# Side-chain requirements of a nanobody against a plant CCCH protein

The target was zinc finger CCCH domain-containing protein 48-like, from Pentapetalae, possibly represented by a single domain. The binding site spanned several β-strands and their neighbouring loops.

Target sequence: MSVLCWDNYLLSCSLDQTIKVWASASTGAGEIEVIYTQNEDHGVLALKGMHDMEGKPILLCACNDDTVHLYELPTFVERGKIYSRREVLVLQVAPTHGLFFTGDGAGTLSVWKWSGESKQALL

Starting nanobody: QVQLQESGGGLVQPGGSLRLSCAASGSTSSIDINGWYRQAPGKQRELVAAINSGGGTNYADSVKGRFTISRDNAKNTVYLQMNSLKPEDTAVYYCTALIWRYSAQYWGQGTQVTVSS

A model of the two together, with the target as the first chain:
């Protein structure tokens, strides 16, 4: 569905309900291989990377159940989850740490700011 | 460097249970994700279960509700409790430790689980 480059890794998402992490094979032959699979309960539509206000890497994962999961990398510890009225079709990250945007199937544009201990929608 | 040692495999009847153990030694504080993979003859290896540093778990659909991953931090040991075993669960099971900063997945040697009458 979509691919995200993060550090020396590729992350891919799928409607088969997975996020796969790819890295170079240990042989150094130029092949890539899956080194980790994150199983979700729903199809994964899109991935975006951002940093929180402390500079920690956060993976945004839009699922076809009208949610966006926020995972801290590299551990995939869930930091939060947001709910939309409809499927999130557009994910975009602002240059300001912790700020991102969602566009859903109802045409709603939402702005989100990760404030450390809580999430807030801003408009 | 991390070393991993599996135990607890064996032969079991359908519907039975096994608990696999994976003892870790070495740089265990660097581990980001512990996991269990399995490989049946003629099939690709697949992730069965994973547990992250925050205790969050991740299961393959084929084992949800039947298998439980857990971690004992005092013993540096990860467990896979396998209940309601089916012949389709027959495989070599490998425990793993993922350390992202090294781009490294460490593997145990594997333990055989056989489910048959």
């Amino acid at each position: 569905m979509s691919v995200l480059c993060w550090d020396n890794y590729l992350l891919s998402c799928s409607l088969d309900q997975t996020i796969k992490v790819w890295a170079s094979a240990s042989t150094g032959a130029g092949e890539i291989e899956v080194i980790y699979t994150q199983n979700e309960d729903h199809g994964v539509l899109a991935l975006k990377g951002m940093h929180d206000m402390e500079g920690k890497p956060i993976l945004l994962c839009a699922c076809n159940d009208d949610t966006v999961h926020l995972y801290e990398l590299p551990t995939f510890v869930e930091r939060g989850k947001i709910y939309s009225r409809r499927e999130v079709l557009v994910l975009q990250v602002a240059p300001t740490h912790g700020l991102f945007f969602t566009g859903d199937g109802a045409g709603t544009l939402s702005v989100w700011k990760w404030s450390g201990e809580s999430k807030q929608a801003l408009l | 460097q991390v070393q991993l040692q599996e135990s607890g495999g064996g032969l079991v009847q359908p519907g039975g249970s096994l608990r696999l153990s994976c003892a870790a030694s070495g740089s265990t504080s660097s581990i980001d994700i512990n996991g269990w993979y399995r490989q049946a003859p003629g099939k690709q290896r697949e992730l069965v279960a994973a547990i992250n540093s925050g205790g969050g778990t991740n299961y393959a659909d084929s084992v949800k509700g039947r298998f439980t991953i857990s971690r004992d931090n005092a013993k540096n040991t990860v467990y896979l409790q396998m209940n309601s075993l089916k012949p389709e669960d027959t495989a070599v099971y490998y425990c793993t430790a993922l350390i992202w900063r090294y781009s490294a997945q460490y593997w145990g040697q594997g333990t055989q689980v056989t489910v048959s009458s």

All structures and binding effects were computed, and would require confirmation by experiment. Residues were numbered sequentially along each chain, without an antibody scheme. Each candidate carried substitutions in the binder and was compared with the incumbent, the best design up to that point.

## 1. N52Q

Asn52, in CDR2, hydrogen-bonded to the backbone of target Phe76 and packed against Val77. The predicted effect of N52Q on affinity was detrimental. No reliable pose emerged, so any explanation is tentative, but the extra methylene may have misplaced the amide.

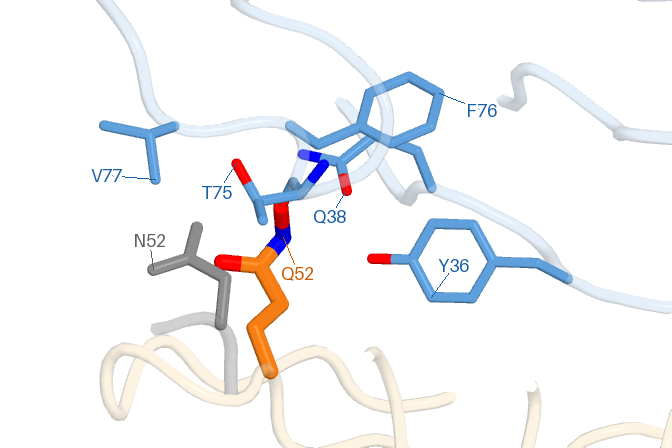
N52Q near target Thr75, Phe76 and Val77, with the old side chain gray, the new one orange and target residues blue. Dashes in these pictures mark polar contacts in a single prediction; a bond that most other predictions lack is treated as absent in the text.

## 2. I33F

Ile33, in CDR1, lay against target Tyr36 and Thr75. The computed consequence of I33F was greatly strengthened binding, and the candidate became the incumbent. Phe33 contacted target Tyr36 and Pro74, and the pose shifted, moving the hydrogen bond from binder Tyr37 from the backbone of target Ile35 to that of Val34. An aromatic ring probably filled this hydrophobic patch better.

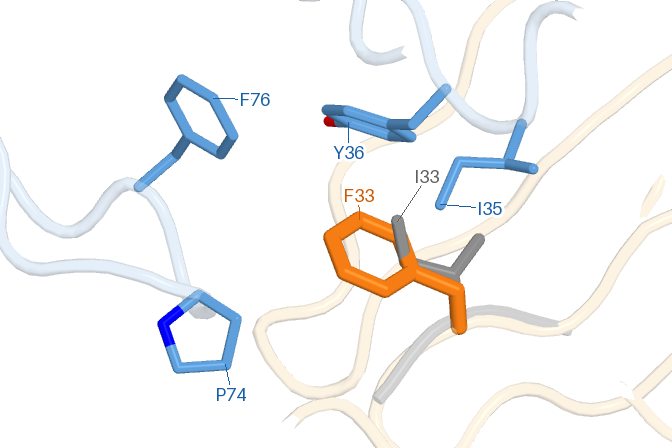
I33F near target Tyr36 and Pro74, with the old binder laid onto the new pose.

## 3. W100I

Trp100, in CDR3, contacted target Tyr9, Val21 and Pro74, and its backbone hydrogen-bonded to Tyr9. Carrying W100I, the binder was predicted to attach more firmly, and the substitution was kept. Ile100 rested on target Asn8 and Tyr9, while binder Phe33 reached Val21 and binder Asn52 engaged Pro74. Removing the indole apparently made room for both.

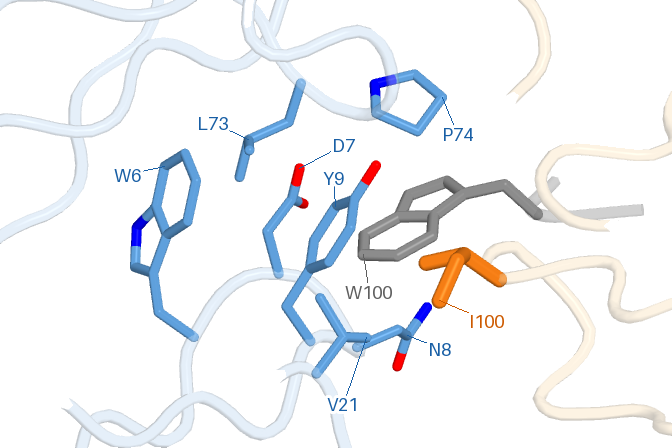
W100I near target Asn8, Tyr9, Val21 and Pro74.

## 4. D32V

Asp32, in CDR1, lay against target Pro74. If tested, D32V would be expected to fall far behind the incumbent. The complex could not be modelled with confidence, and the original contact did not explain so large a loss.

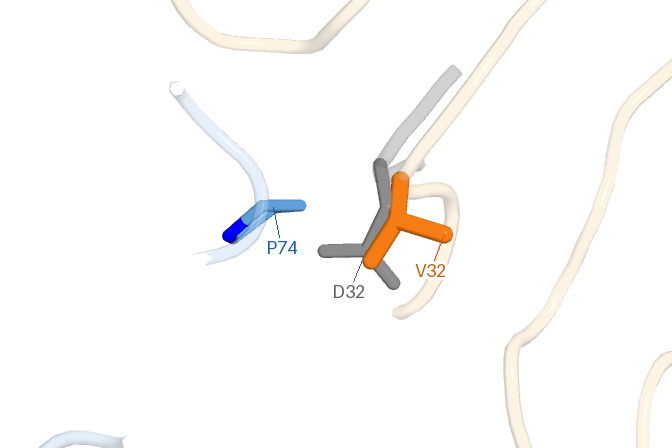
D32V beside target Pro74.

## 5. N58G and L98N

Asn58, in CDR2, touched target Thr37, while Leu98, in CDR3, covered Ala23 and Ile35. Together, N58G and L98N gave a much worse predicted binder, with no dependable pose. Either the lost side chain or a polar amide against nonpolar target residues could have been responsible.

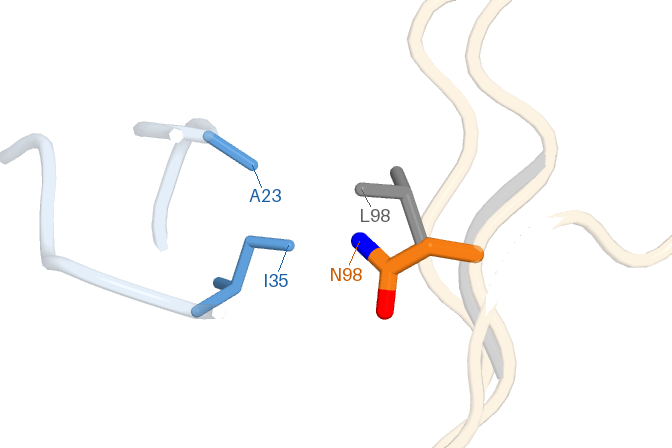
L98N near target Ala23 and Ile35, with the variant laid onto the earlier pose.

## 6. F33L

Phe33 now spanned target Val21, Ile35, Tyr36 and Pro74. The modelled effect of F33L on affinity was strongly detrimental. Leucine reached only Ile35 and Tyr36, and binder Asn52 also lost Pro74. Hydrophobicity seemed insufficient without the breadth of the ring.

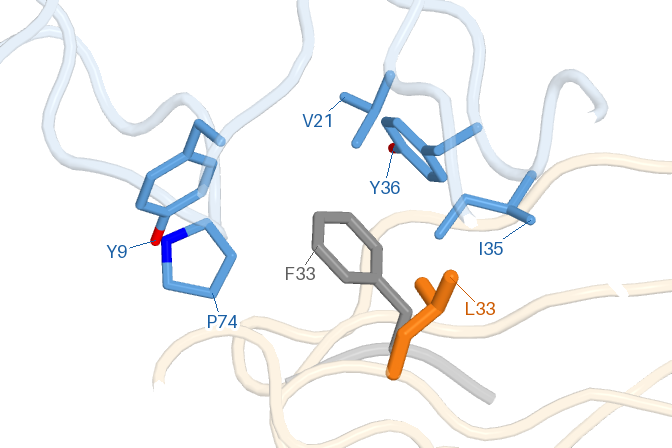
F33L among target Val21, Ile35, Tyr36 and Pro74.

## 7. L98V and Q105H

Leu98 contacted target Ala23 and Ile35, whereas Gln105, also in CDR3, only grazed Ala23, Ser24, Glu33 and Ile35. The predicted consequence of L98V with Q105H was strengthened binding, and both were carried forward. Val98 retained Ile35, while His105 packed against target Ala23 and Glu33 and hydrogen-bonded to the Ser24 backbone. The smaller valine may have accommodated the imidazole, although neither substitution was examined alone.

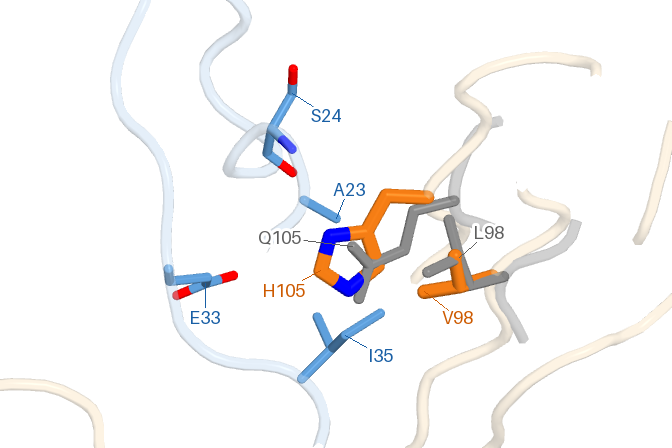
L98V and Q105H near target Ala23, Ser24, Glu33 and Ile35.

## 8. N52R

Asn52 by now nestled against target Tyr36, Pro74 and Thr75, hydrogen-bonding to Tyr36 and to the backbone of the other two. With N52R, the binder was expected to attach far less firmly. Arginine kept the bonds to Tyr36 and Thr75 and reached Phe76, but lost Pro74. It was probably too long for this niche.

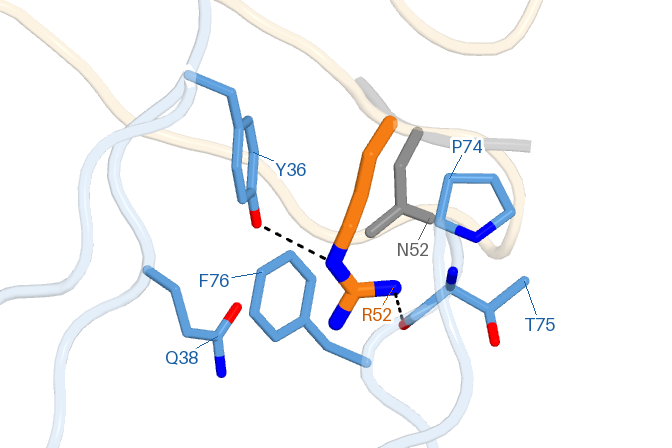
N52R near target Tyr36, Pro74, Thr75 and Phe76.

## 9. I100W

Ile100 rested on target Asn8 and Tyr9. Restoring tryptophan through I100W placed the candidate far behind the incumbent in the predictions. Trp100 hydrogen-bonded to target Asp7 and Tyr9 and reclaimed Val21 and Pro74, but binder Phe33 lost Val21 and binder Asn52 lost Pro74. The indole's contacts apparently displaced more valuable ones.

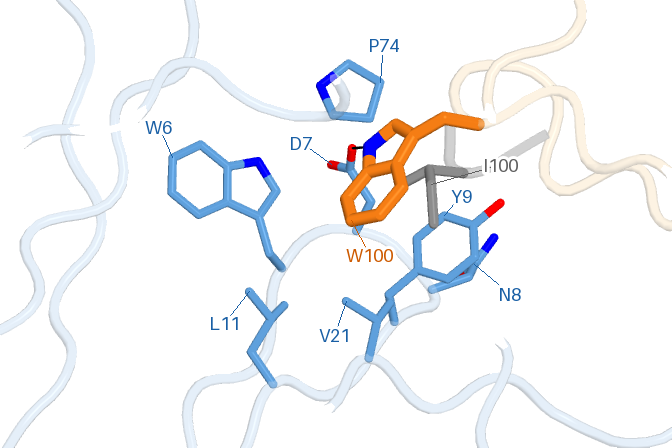
I100W near target Asp7, Tyr9, Val21 and Pro74.

## 10. D32E and N52G

Asp32 touched target Pro74, and Asn52 bonded to Tyr36, Pro74 and Thr75. D32E with N52G yielded a worse predicted binder. Glu32 preserved its contact, whereas Gly52 merely brushed Tyr36, and the binder framework lost target Val34. The missing amide was a plausible cause, though the substitutions were not separated.

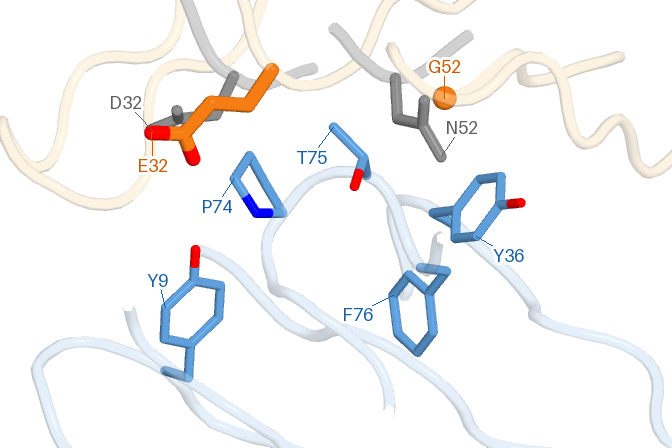
D32E and N52G near target Tyr36, Pro74 and Thr75.

## 11. G54T

Gly54, in CDR2, made only marginal contact with target Thr75. The computed effect of G54T on affinity was detrimental. Threonine packed against Thr75, but binder Asn52 lost its bond to Pro74 and its packing on both residues, suggesting that the added bulk disturbed the loop's fit.

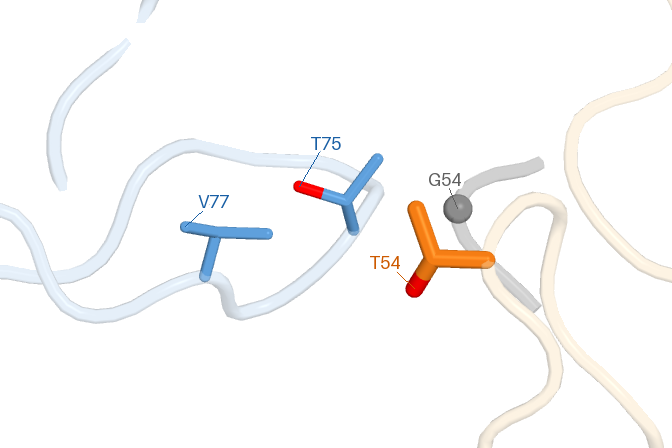
G54T near target Thr75 and Val77.

## 12. A50I

Ala50, in CDR2, lay against target Tyr36. The expected consequence of A50I was essentially preserved binding, so the incumbent stood. Isoleucine additionally reached target Ile35, but the binder framework lost Val34, and the gains and losses may have cancelled.

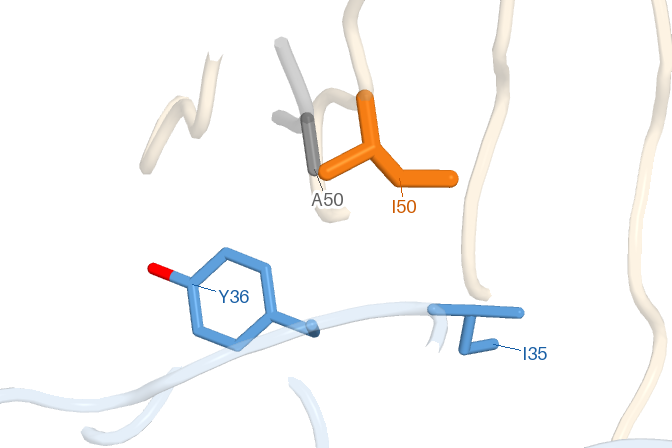
A50I beside target Ile35 and Tyr36.

## 13. N52V

Asn52 both packed against and hydrogen-bonded to target Tyr36, Pro74 and Thr75. Carrying N52V, the binder was predicted to attach less firmly. Valine preserved the packing but none of the bonds, implying that this position needed polarity as well as compactness.

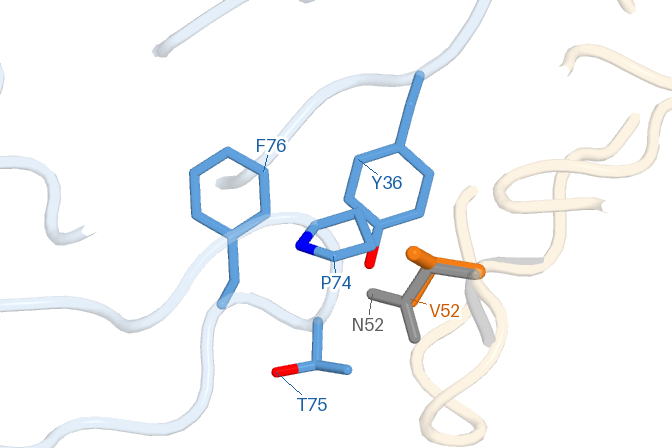
N52V near target Tyr36, Pro74 and Thr75.

## 14. S53R

Ser53, in CDR2, skimmed target Pro74 and Thr75. If tested, S53R would be expected to finish about level with the incumbent, and it was not adopted. Arginine leaned on Pro74, a contact that was probably too peripheral to matter.

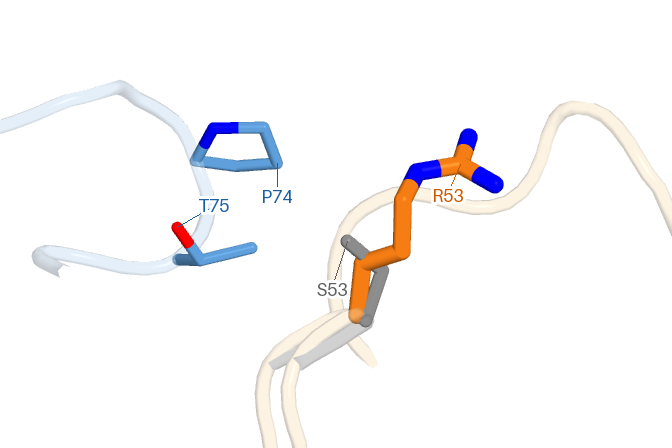
S53R near target Pro74 and Thr75.

## 15. G54S and I100V

Gly54 grazed target Thr75, and Ile100 contacted Asn8 and Tyr9. G54S with I100V produced a worse binder in the model. Ser54 bonded to the Thr75 backbone and Val100 touched target Trp6, Tyr9 and Pro74, but binder Asn52 no longer packed against Pro74. That loss recalled G54T, although either substitution could have contributed.

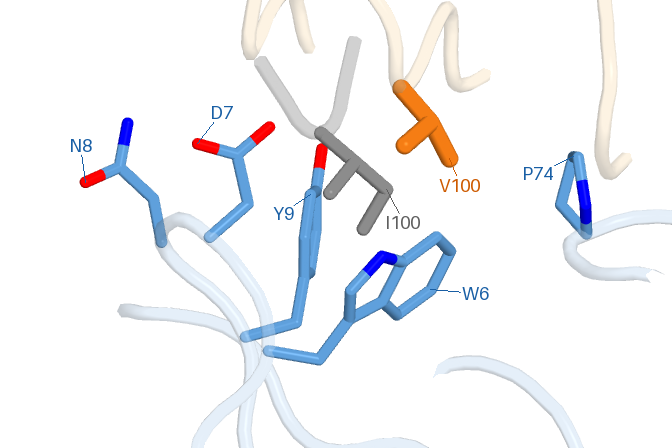
I100V near target Trp6, Asn8, Tyr9 and Pro74.

## 16. S53K

Ser53 sat at the fringe of target Pro74 and Thr75. No appreciable effect of S53K on affinity was predicted, and serine was retained. Lysine reached Pro74 and binder Trp107 bonded to target Ser26, but, as with arginine, the long cationic side chain seemed to add little.

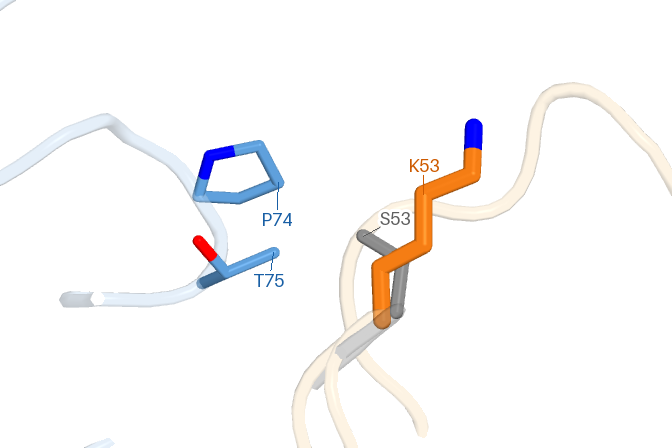
S53K near target Pro74 and Thr75.

## 17. I51M and S53N

In CDR2, Ile51 scarcely reached target Tyr36, and Ser53 only brushed Pro74 and Thr75. The modelled consequence of I51M with S53N was roughly preserved binding, leaving the incumbent in place. Both new residues remained marginal to the interface, which probably explained the tolerance.

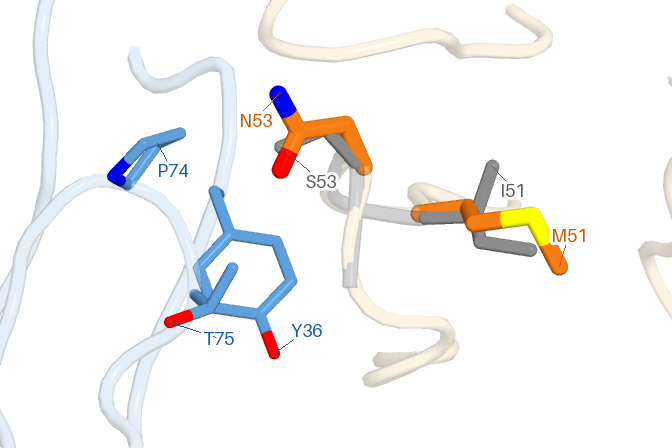
I51M and S53N near target Tyr36, Pro74 and Thr75.

## 18. G54D

Gly54 lay just within reach of target Thr75. With G54D, the binder was expected to attach less firmly. Aspartate packed against Thr75, while binder Asn52 lost its bond and packing to Pro74. The resemblance to threonine suggested that the presence of a side chain mattered more than its charge.

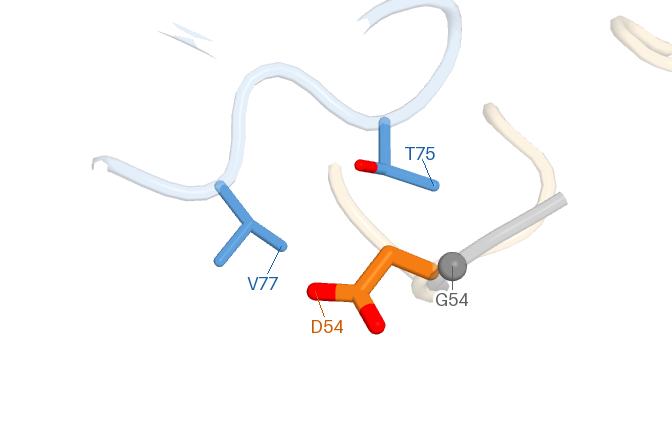
G54D near target Thr75 and Val77.

## 19. F33A and G56S

Phe33 bridged target Val21, Ile35, Tyr36 and Pro74, while Gly56, in CDR2, hardly met Tyr36. F33A with G56S was predicted to finish far behind the incumbent, and no credible pose was obtained. Loss of the ring was the likelier cause, given F33L, but G56S could not be excluded.

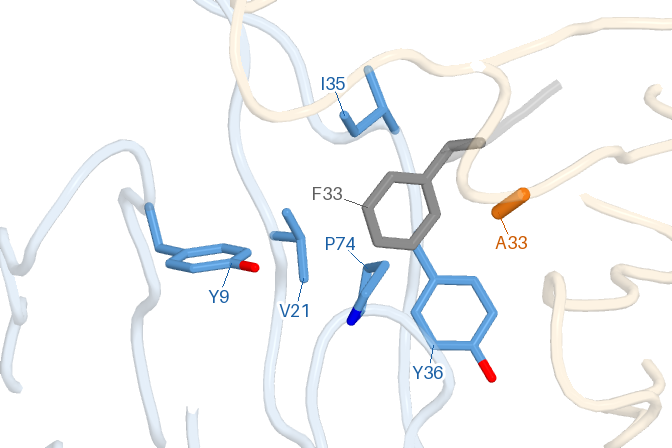
F33A among target Val21, Ile35, Tyr36 and Pro74.

## The best design and the target's preferences

The best design was candidate 7, combining I33F, W100I, L98V and Q105H. Its interface was modelled with confidence, and its predicted binding far exceeded that of the starting nanobody.

Final sequence: QVQLQESGGGLVQPGGSLRLSCAASGSTSSIDFNGWYRQAPGKQRELVAAINSGGGTNYADSVKGRFTISRDNAKNTVYLQMNSLKPEDTAVYYCTAVIIRYSAHYWGQGTQVTVSS

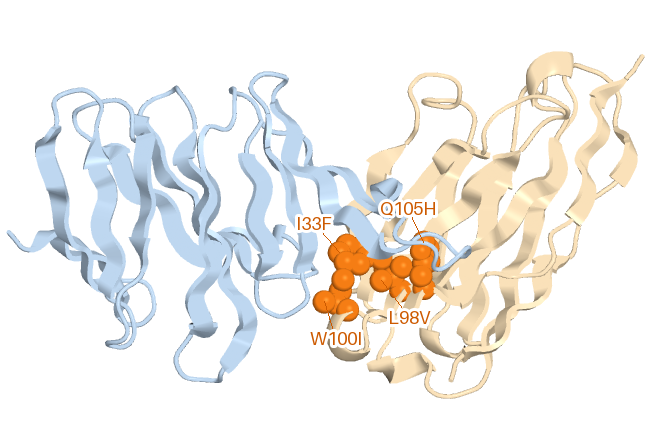
The final complex, with the target pale blue, the binder pale orange and side chains differing from the start as orange spheres.

The predictions favoured an interface built around two binder residues: an aromatic Phe33 covering target Val21, Ile35, Tyr36 and Pro74, and a short, polar Asn52 bonding to Tyr36 and the Pro74–Thr75 backbone. Isoleucine at 100 and glycine at 54 appeared to leave room for this arrangement. Val98 and His105 were favoured as a pair, facing target Ile35 and the Ala23–Ser24 region. The binder framework also took part, with Tyr37 bonding to the backbone of target Val34 and Arg45 forming a salt bridge with target Glu33, although neither was varied.

Binder positions 50, 51 and 53 tolerated the substitutions tried, without predicted gain. The models argued against smaller aliphatic residues at 33, longer or nonpolar residues at 52, tryptophan at 100, valine in place of Asp32 and added side chains at 54. Above all, they disfavoured new contacts that came at the expense of the hold of Phe33 and Asn52 on target Pro74.